Fitting a minibinder to adenosylcobinamide kinase

This site on adenosylcobinamide kinase from Bacillales poses a mixed chemical problem. Greasy side chains lie close to charged residues and exposed loop backbone, so a binder has to cover hydrophobic surface while compensating polar groups for the water they lose.

The target sequence: MSLILVTGGVRSGKSGFAEELAAETGKRVLYVATGEAKDEEMRSRIALHRSRRPADWGCVEIPLRLSESIQAAREYEVVLIDCLSTWVSNRLMAVPEPEWRSEAITREVYEEATSWLDGVAASSRTVIAVTSEVGLGGVAMSRLGRWFADVLGDVNQMTARRADTVYAVWSGIPWRIKG

The starting binder, 94 residues long: HLEPAERRYRRAKADHQANMDKAELHTWFAFDLPGPVPPSLIEAYRNAIKAMREHIEAAGAVGSPEAREGRPKLKEYEAKLRELEREAEEHRRQ

Folding the sequences together gives this model.
């Protein structure tokens, strides 16, 4: 098993389930946080959520260059990415408004996702990636929100296509929808 | 070519909308994480309020009714920012 995608809605329990999957391997886990280090209170909020993680897990912050997660996992057998939705948000929110929905910028995001997926495929590690489900949410009314939803939706499909297993977490209950 | 005031107005209007979009997305992520009000959400509201004020001023300079029509939303955002800041302060005291 090399790639597991865990998707779900807001507050579905998706991160907790992914953490349980990683812990159940009994192997050395690298937790990859995609939240930016600039916000110390955001780090505290993430830490509160992850109070259940084993103390011996590695932790790195990789907000922009997702492919570095595989390079960083040299001493680890399992990589837990939390999460793809924040990663996409980081890439898009850095973009000045006149360039929103730029084809070139969108392509750069897809190229990084492809580079990451190629690295996962070339690795012997188990990679668990958490993401937010786009198609079941409310209507995104803004230009930025629609661009985010389009890009994240595409990244989710790219990842699911390459994944060996896909879970949809619904109200804390995981459904295996692929694999 | 646009007159300077019209160019400023168009830029201020675009900046206002951009900052509103960012505040929307930050709000979405704030719902996804447990814990206190994130500083990034507070900053997004501050940026939106600043852009709203600049838009209102620029709209006034070109005679647009948006100068008056934009004030209720500005007051709404100012009140929400005060609420968010109060919540963040109360959490720090605990």
């Amino acid at each position: 098993m090399s790639l597991i995608l865990v998707t779900g809605g807001v507050r579905s329990g998706k991160s907790g389930f992914a953490e349980e999957l990683a812990a159940e391997t009994g192997k050395r886990v690298l937790y990859v946080a995609t939240g930016e280090a600039k916000d110390e209170e955001m780090r505290s909020r993430i830490a509160l959520h992850r109070s259940r993680r084993p103390a011996d897990w590695g932790c790195v912050e990789i907000p922009l260059r997702l492919s570095e997660s595989i390079q960083a996992a040299r001493e680890y057998e399992v990589v837990l990415i939390d999460c793809l939705s924040t990663w996409v948000s980081n890439r898009l929110m850095a973009v000045p408004e006149p360039e929103w929905r730029s084809e070139a910028i969108t392509r750069e995001v897809y190229e990084e996702a492809t580079s990451w997926l190629d690295g996962v495929a070339a690795s012997s590690r188990t990679v668990i990636a958490v993401t937010s489900e786009v198609g079941l949410g409310g209507v995104a009314m803004s230009r930025l929100g629609r661009w985010f939803a389009d890009v994240l939706g595409d990244v989710n499909q790219m990842t699911a296509r390459r994944a060996d297993t896909v879970y949809a977490v619904w109200s804390g209950i995981p459904w295996r929808i692929k694999g | 070519h646009l007159e300077p005031a019209e160019r400023r107005y168009r830029r201020a209007k675009a900046d206002h909308q951009a900052n509103m979009d960012k505040a929307e997305l930050h709000t979405w992520f704030a719902f996804d994480l447990p814990g206190p009000v994130p500083p990034s959400l507070i900053e997004a509201y501050r940026n939106a309020i600043k852009a709203m004020r600049e838009h209102i001023e620029a709209a006034g300079a070109v005679g647009s009714p948006e100068a008056r029509e934009g004030r209720p939303k500005l007051k709404e955002y100012e009140a929400k920012l005060r609420e968010l800041e109060r919540e963040a302060e109360e959490h720090r005291r605990q």

All structures and binding outcomes here are computed predictions, not measurements. Each variant is built on and compared with the baseline, the best design so far.

Problem: What's the predicted binding outcome of p.Val37Glu?

Solution: No meaningful shift. In a binder loop, Val37 has no lasting contact, and glutamate only grazes target Arg45. Elsewhere, binder Arg92 gains a salt bridge to target Glu41, while binder Asp21 loses hydrogen bonds. The baseline stays.

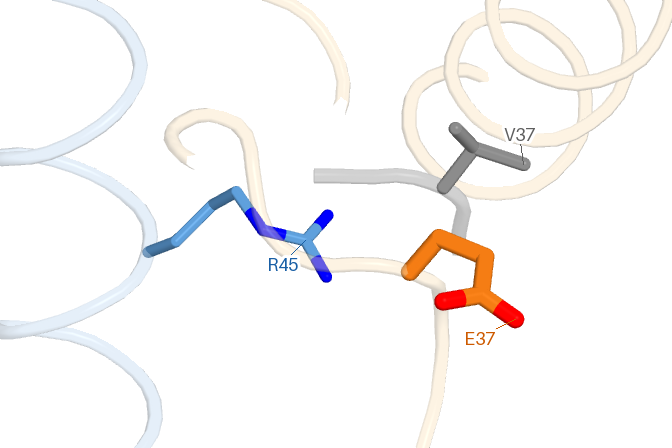
Here is p.Val37Glu near target Arg45, with the old side chain grey, the new one orange and target residues blue. Only one of the repeated predictions is pictured each time, with dashes for its possible hydrogen bonds; the discussion ignores those that don't recur across predictions.

Problem: Is this binder improved by p.Lys22Ile/p.Glu24Arg?

Solution: It appears not; predicted binding worsens. On the binder's first helix, Lys22 lies against target Trp100 and Glu24 hydrogen-bonds to target Ser142. The variant cannot be placed reliably, and either mutation could be responsible.

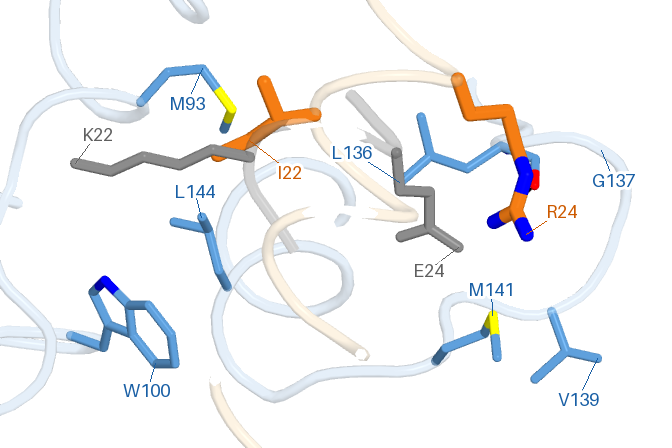
The p.Lys22Ile/p.Glu24Arg pair appears with target residues including Trp100, Met141 and Leu144.

Problem: Is complex formation favoured or disfavoured by p.Leu25Tyr/p.Ser40Asp?

Solution: Disfavoured in the prediction, with no dependable binding geometry. Binder Leu25 nestles among target Met93, Leu144 and Phe148, whereas Ser40, on the second helix, just brushes target Asp39. A larger, more polar tyrosine may fit that greasy patch poorly, though its effect is not isolated.

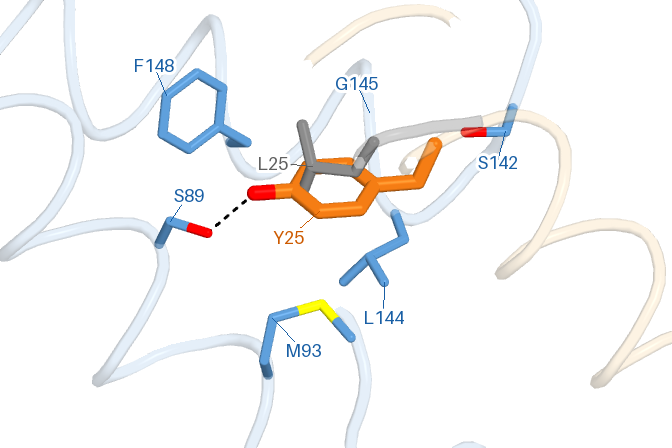
This view shows p.Leu25Tyr with target Met93, Leu144 and Phe148.

Problem: Is the p.Asp21Ser variant likely to gain or lose affinity?

Solution: It is predicted to lose affinity. Asp21, on the first helix, contacts target Trp100, Ser142 and Leu144 and hydrogen-bonds to the backbone of Arg143 and Leu144. With serine, the docking is uncertain. A carboxylate probably suits these backbone amides at the start of a target helix.

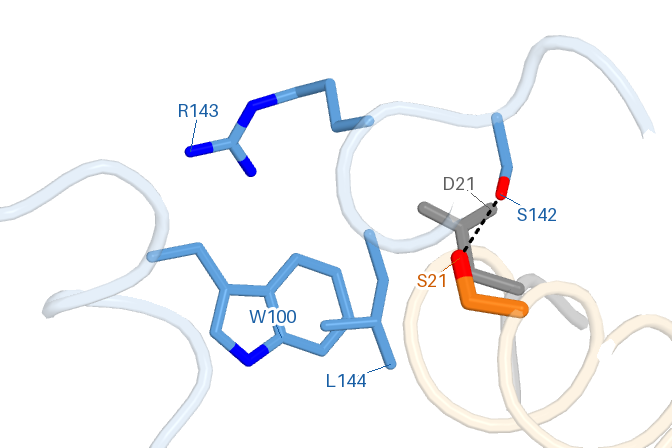
Target Trp100, Ser142, Arg143 and Leu144 frame p.Asp21Ser.

Problem: What does p.Phe31Ala do to predicted binding?

Solution: It improves it. Late in the first helix, either side chain only skims target Val10 and Arg11, but binder Asp32 now hydrogen-bonds to the Arg11 backbone. Removing an underused ring may let its neighbour settle against that loop. This becomes the baseline.

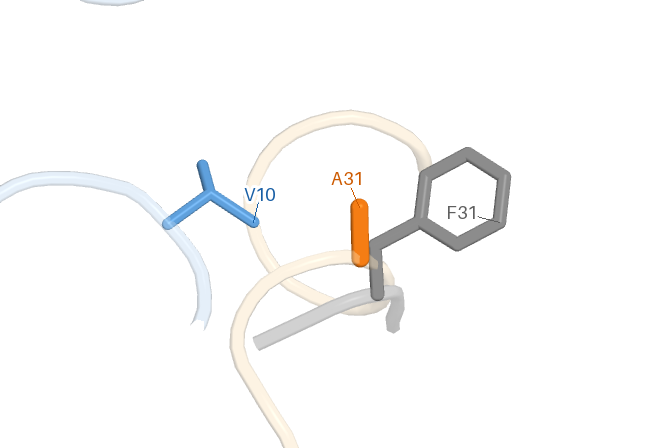
The p.Phe31Ala mutation is drawn beside target Val10.

Problem: Does p.Asp32Ser improve this binder?

Solution: Apparently not; modelled binding weakens. Serine keeps the contact with target Val10 but gives up aspartate's salt bridge to Lys14 and hydrogen bond to the Arg11 backbone. The negative charge seems to matter.

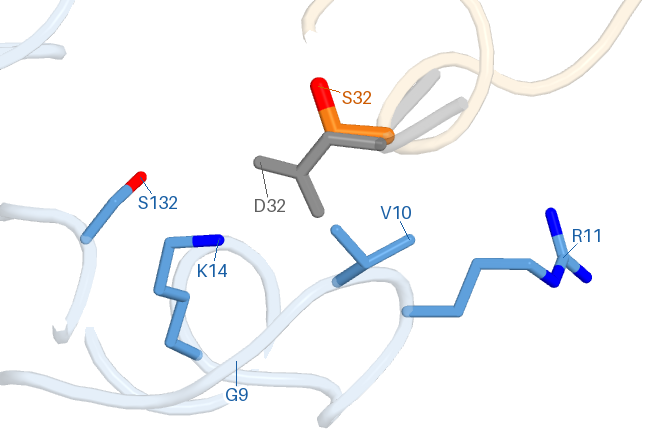
Here p.Asp32Ser appears with target Val10, Arg11 and Lys14.

Problem: Does p.Glu24Gln/p.Ala31Asp favour or disfavour the complex?

Solution: The complex is predicted to be disfavoured. Binder position 24 still meets target Ala140, and position 31 remains peripheral. Binder Asp32, however, switches its hydrogen bond from target Arg11 to Ser132. These small changes do not clearly explain the loss.

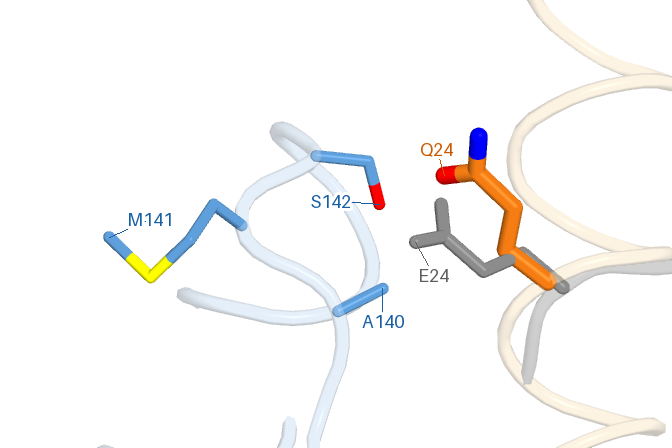
Target Ala140, Met141 and Ser142 accompany p.Glu24Gln.

Problem: Should affinity rise or fall with p.Trp28Met/p.Ala31Trp?

Solution: It is expected to fall sharply. In the baseline, Trp28 on the first helix rests against target Ser132 and Phe148; the variant finds no convincing placement. Losing that broad ring, adding bulk at position 31, or both could be the cause.

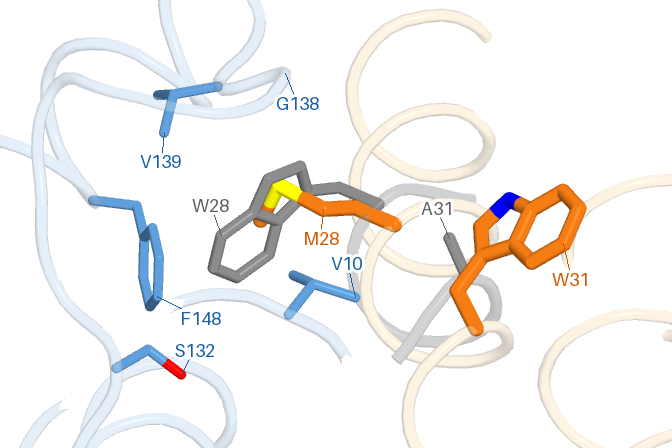
The p.Trp28Met/p.Ala31Trp pair is shown with target Val10, Ser132 and Phe148.

Problem: What's the predicted outcome of p.Ala18Tyr/p.Phe29Asn?

Solution: A reduction in binding. On the first helix, Tyr18 meets target Glu97 and Trp100 just as alanine does. Asn29 trades phenylalanine's packing against target Ser85, Thr86, Ser89 and Phe148 for a hydrogen bond to Ser89. Lost hydrophobic cover may outweigh new backbone bonds to target Arg45, though Tyr18 could contribute.

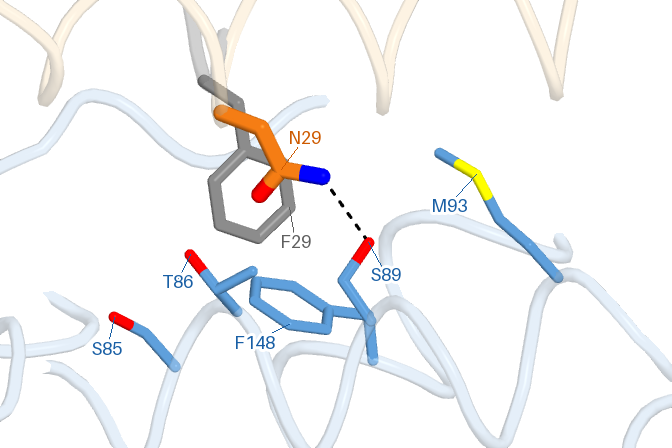
This view places p.Phe29Asn among target Ser85, Thr86, Ser89 and Phe148.

Problem: Is the binder better with p.Asp21Thr?

Solution: It appears not; predicted binding is far worse. Binder Asp21 tucks against target Trp100, Ser142 and Leu144, while threonine leaves the complex poorly defined. Similar size apparently cannot replace the carboxylate.

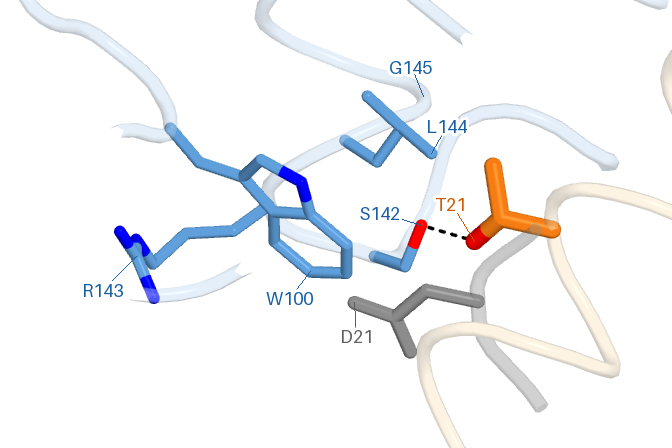
Here p.Asp21Thr is drawn with target Trp100 and Ser142 through Gly145.

Problem: Is complex formation favoured or disfavoured by p.Phe29Leu/p.Glu43Arg?

Solution: Favoured, as modelled. Binder Leu29 stays hydrophobic, though its contacts narrow to target Ser85. On the second helix, Arg43 forms a salt bridge to target Glu36, where Glu43 has no stable partner. Binder Asp32 also gains a hydrogen bond to target Ser132. Neither mutation can take sole credit, and both join the baseline.

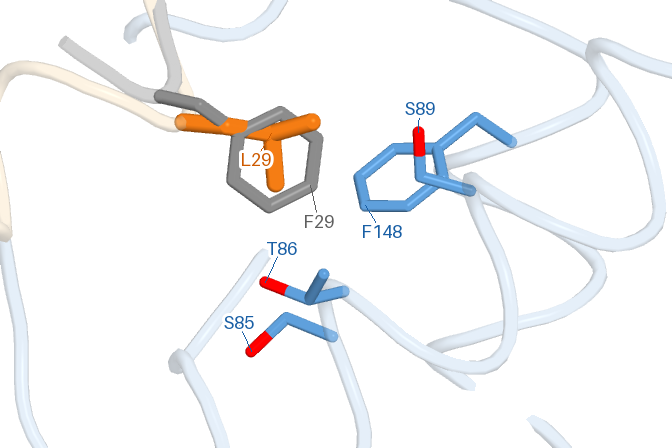
Target Ser85, Thr86, Ser89 and Phe148 are shown around p.Phe29Leu.

Problem: Is p.Asp21Phe/p.Asp32Thr likely to gain or lose affinity?

Solution: A large loss is predicted, with no reliable arrangement of the complex. The binder gives up carboxylates at both ends of its contact stripe, one by target Leu144 and one paired with Lys14. This variant cannot separate their costs.

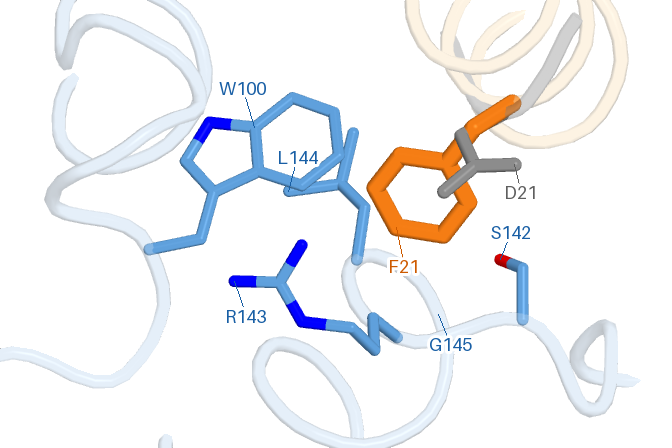
Overlaid on the baseline's pose, p.Asp21Phe appears with target Trp100 and Ser142 through Gly145.

Problem: What's the computed binding outcome of p.Asp21Phe alone?

Solution: A large reduction, again without a trustworthy pose, even with binder Asp32 intact. A bulky, uncharged ring is probably a poor match for the polar niche by target Ser142.

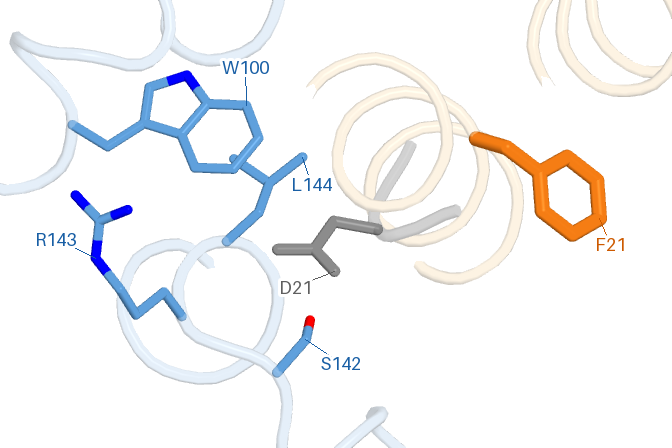
The p.Asp21Phe variant is laid onto the baseline's pose beside target Trp100, Ser142, Arg143 and Leu144.

Problem: Is this binder improved by p.Asp32Ile/p.Arg43Lys?

Solution: It seems not; predicted binding drops steeply. Ile32 reaches target Lys14 through its backbone, but loses the salt bridge and the hydrogen bonds to Val10 and Ser132. Lys43, although still positive, does not hold target Glu36. Both lost charge pairs plausibly contribute.

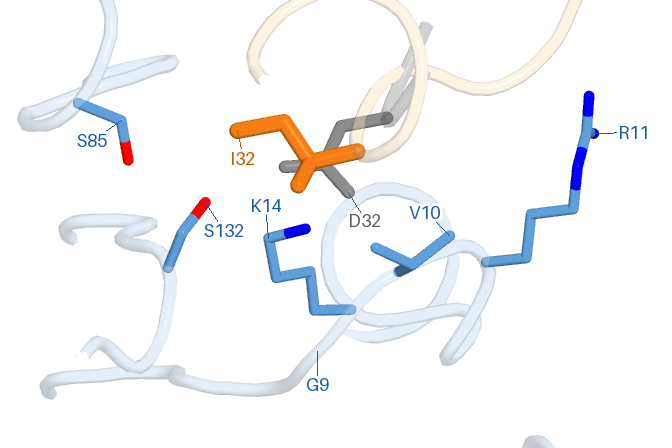
This close-up shows p.Asp32Ile with target Val10, Lys14 and Ser132.

Problem: Does p.Asp21Glu/p.His26Phe favour or disfavour complex formation?

Solution: Neither; predicted formation is about the same. Glu21 keeps aspartate's neighbours and hydrogen-bonds to the backbone of target Arg143 and Leu144, consistent with a preference for a carboxylate. Binder Phe26 leans on target Met93, as histidine does. Neither mutation is kept.

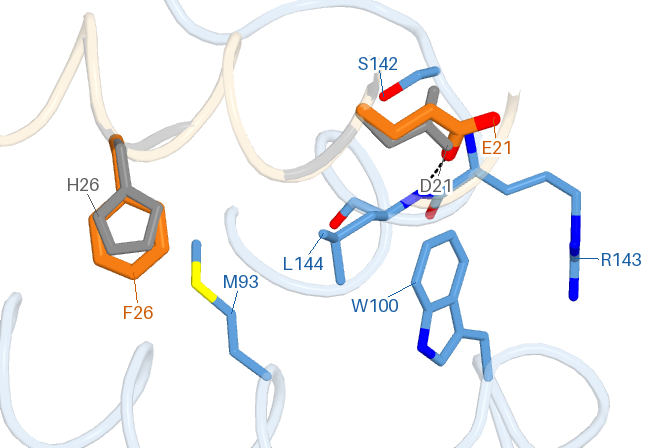
The p.Asp21Glu/p.His26Phe pair appears with target Met93, Trp100, Arg143 and Leu144.

Problem: Would p.Pro39Val raise or lower affinity?

Solution: Likely neither; computed affinity holds. At the start of the second helix, Pro39 has no persistent contact in this baseline. Valine touches target Glu41 and bonds to it through the backbone, yet brings no clear benefit, so proline stays.

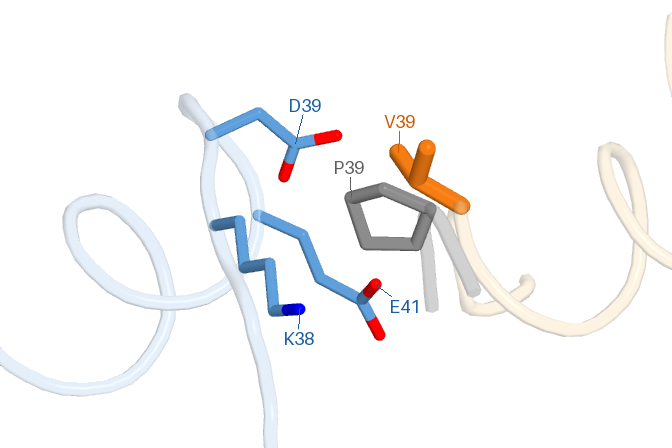
Target Lys38, Asp39 and Glu41 are drawn with p.Pro39Val.

Problem: What's the predicted binding outcome of p.Leu33Lys/p.Pro34Gly?

Solution: An improvement. At the end of the first helix, Lys33 replaces an unengaged leucine and forms a salt bridge to target Asp82, despite the nearby positive charge of target Arg45. In the following loop, Pro34 grazes target Glu41 and Gly34 grazes Arg11. The new charge pair may help, as may a more flexible loop; both mutations are kept.

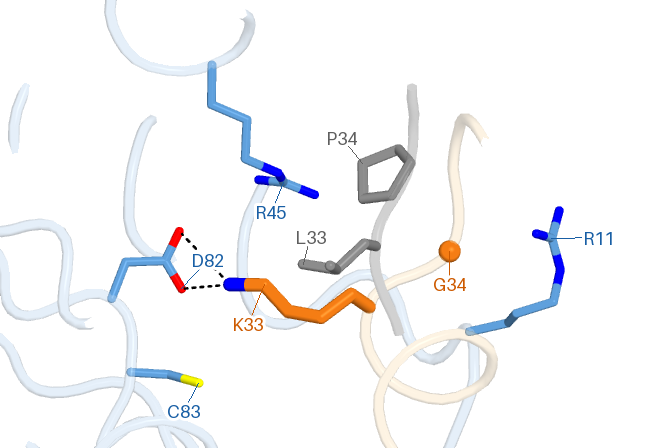
Here p.Leu33Lys/p.Pro34Gly is shown with target Arg11, Arg45, Asp82 and Cys83.

The best design carries p.Phe29Leu/p.Phe31Ala/p.Leu33Lys/p.Pro34Gly/p.Glu43Arg. Its interface is modelled with confidence, and it is predicted to bind far better than the start.

Its sequence: HLEPAERRYRRAKADHQANMDKAELHTWLAADKGGPVPPSLIRAYRNAIKAMREHIEAAGAVGSPEAREGRPKLKEYEAKLRELEREAEEHRRQ

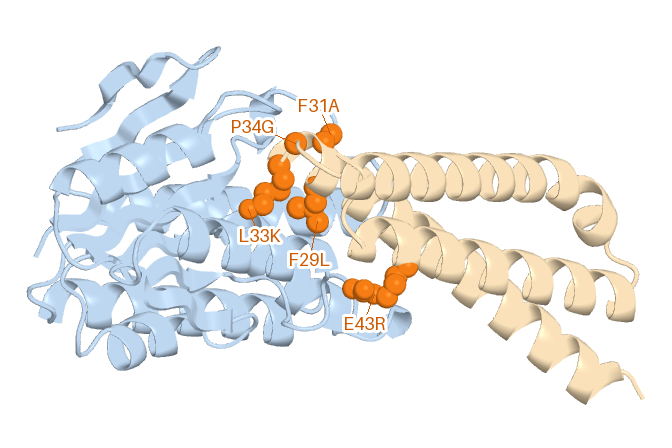
The whole complex shows the target in pale blue and the binder in pale orange, with side chains changed from the start as orange spheres.

The predictions favour a binder helix with a hydrophobic middle and an acid on either side. In the middle, Leu25 covers target Met93, Leu144 and Phe148, Trp28 spans Phe148 and the Gly137 to Val139 loop, and Leu29 meets Ser85 and Ser89. Position 21 wants a carboxylate near target Ser142 and Leu144, with glutamate apparently tolerated, and position 32 wants aspartate facing target Lys14.

Around this core, they favour a small Ala31, along with Lys33 facing target Asp82 and Arg43. Those two positive residues are supported only in company with Gly34 and Leu29 respectively, and the Arg43 salt bridge is not among the final contacts. Avoid uncharged residues at 21 or 32 and bulk at 31. On the weaker evidence of paired mutations, also be wary of polar replacements at 25 or 29, and of giving up Trp28.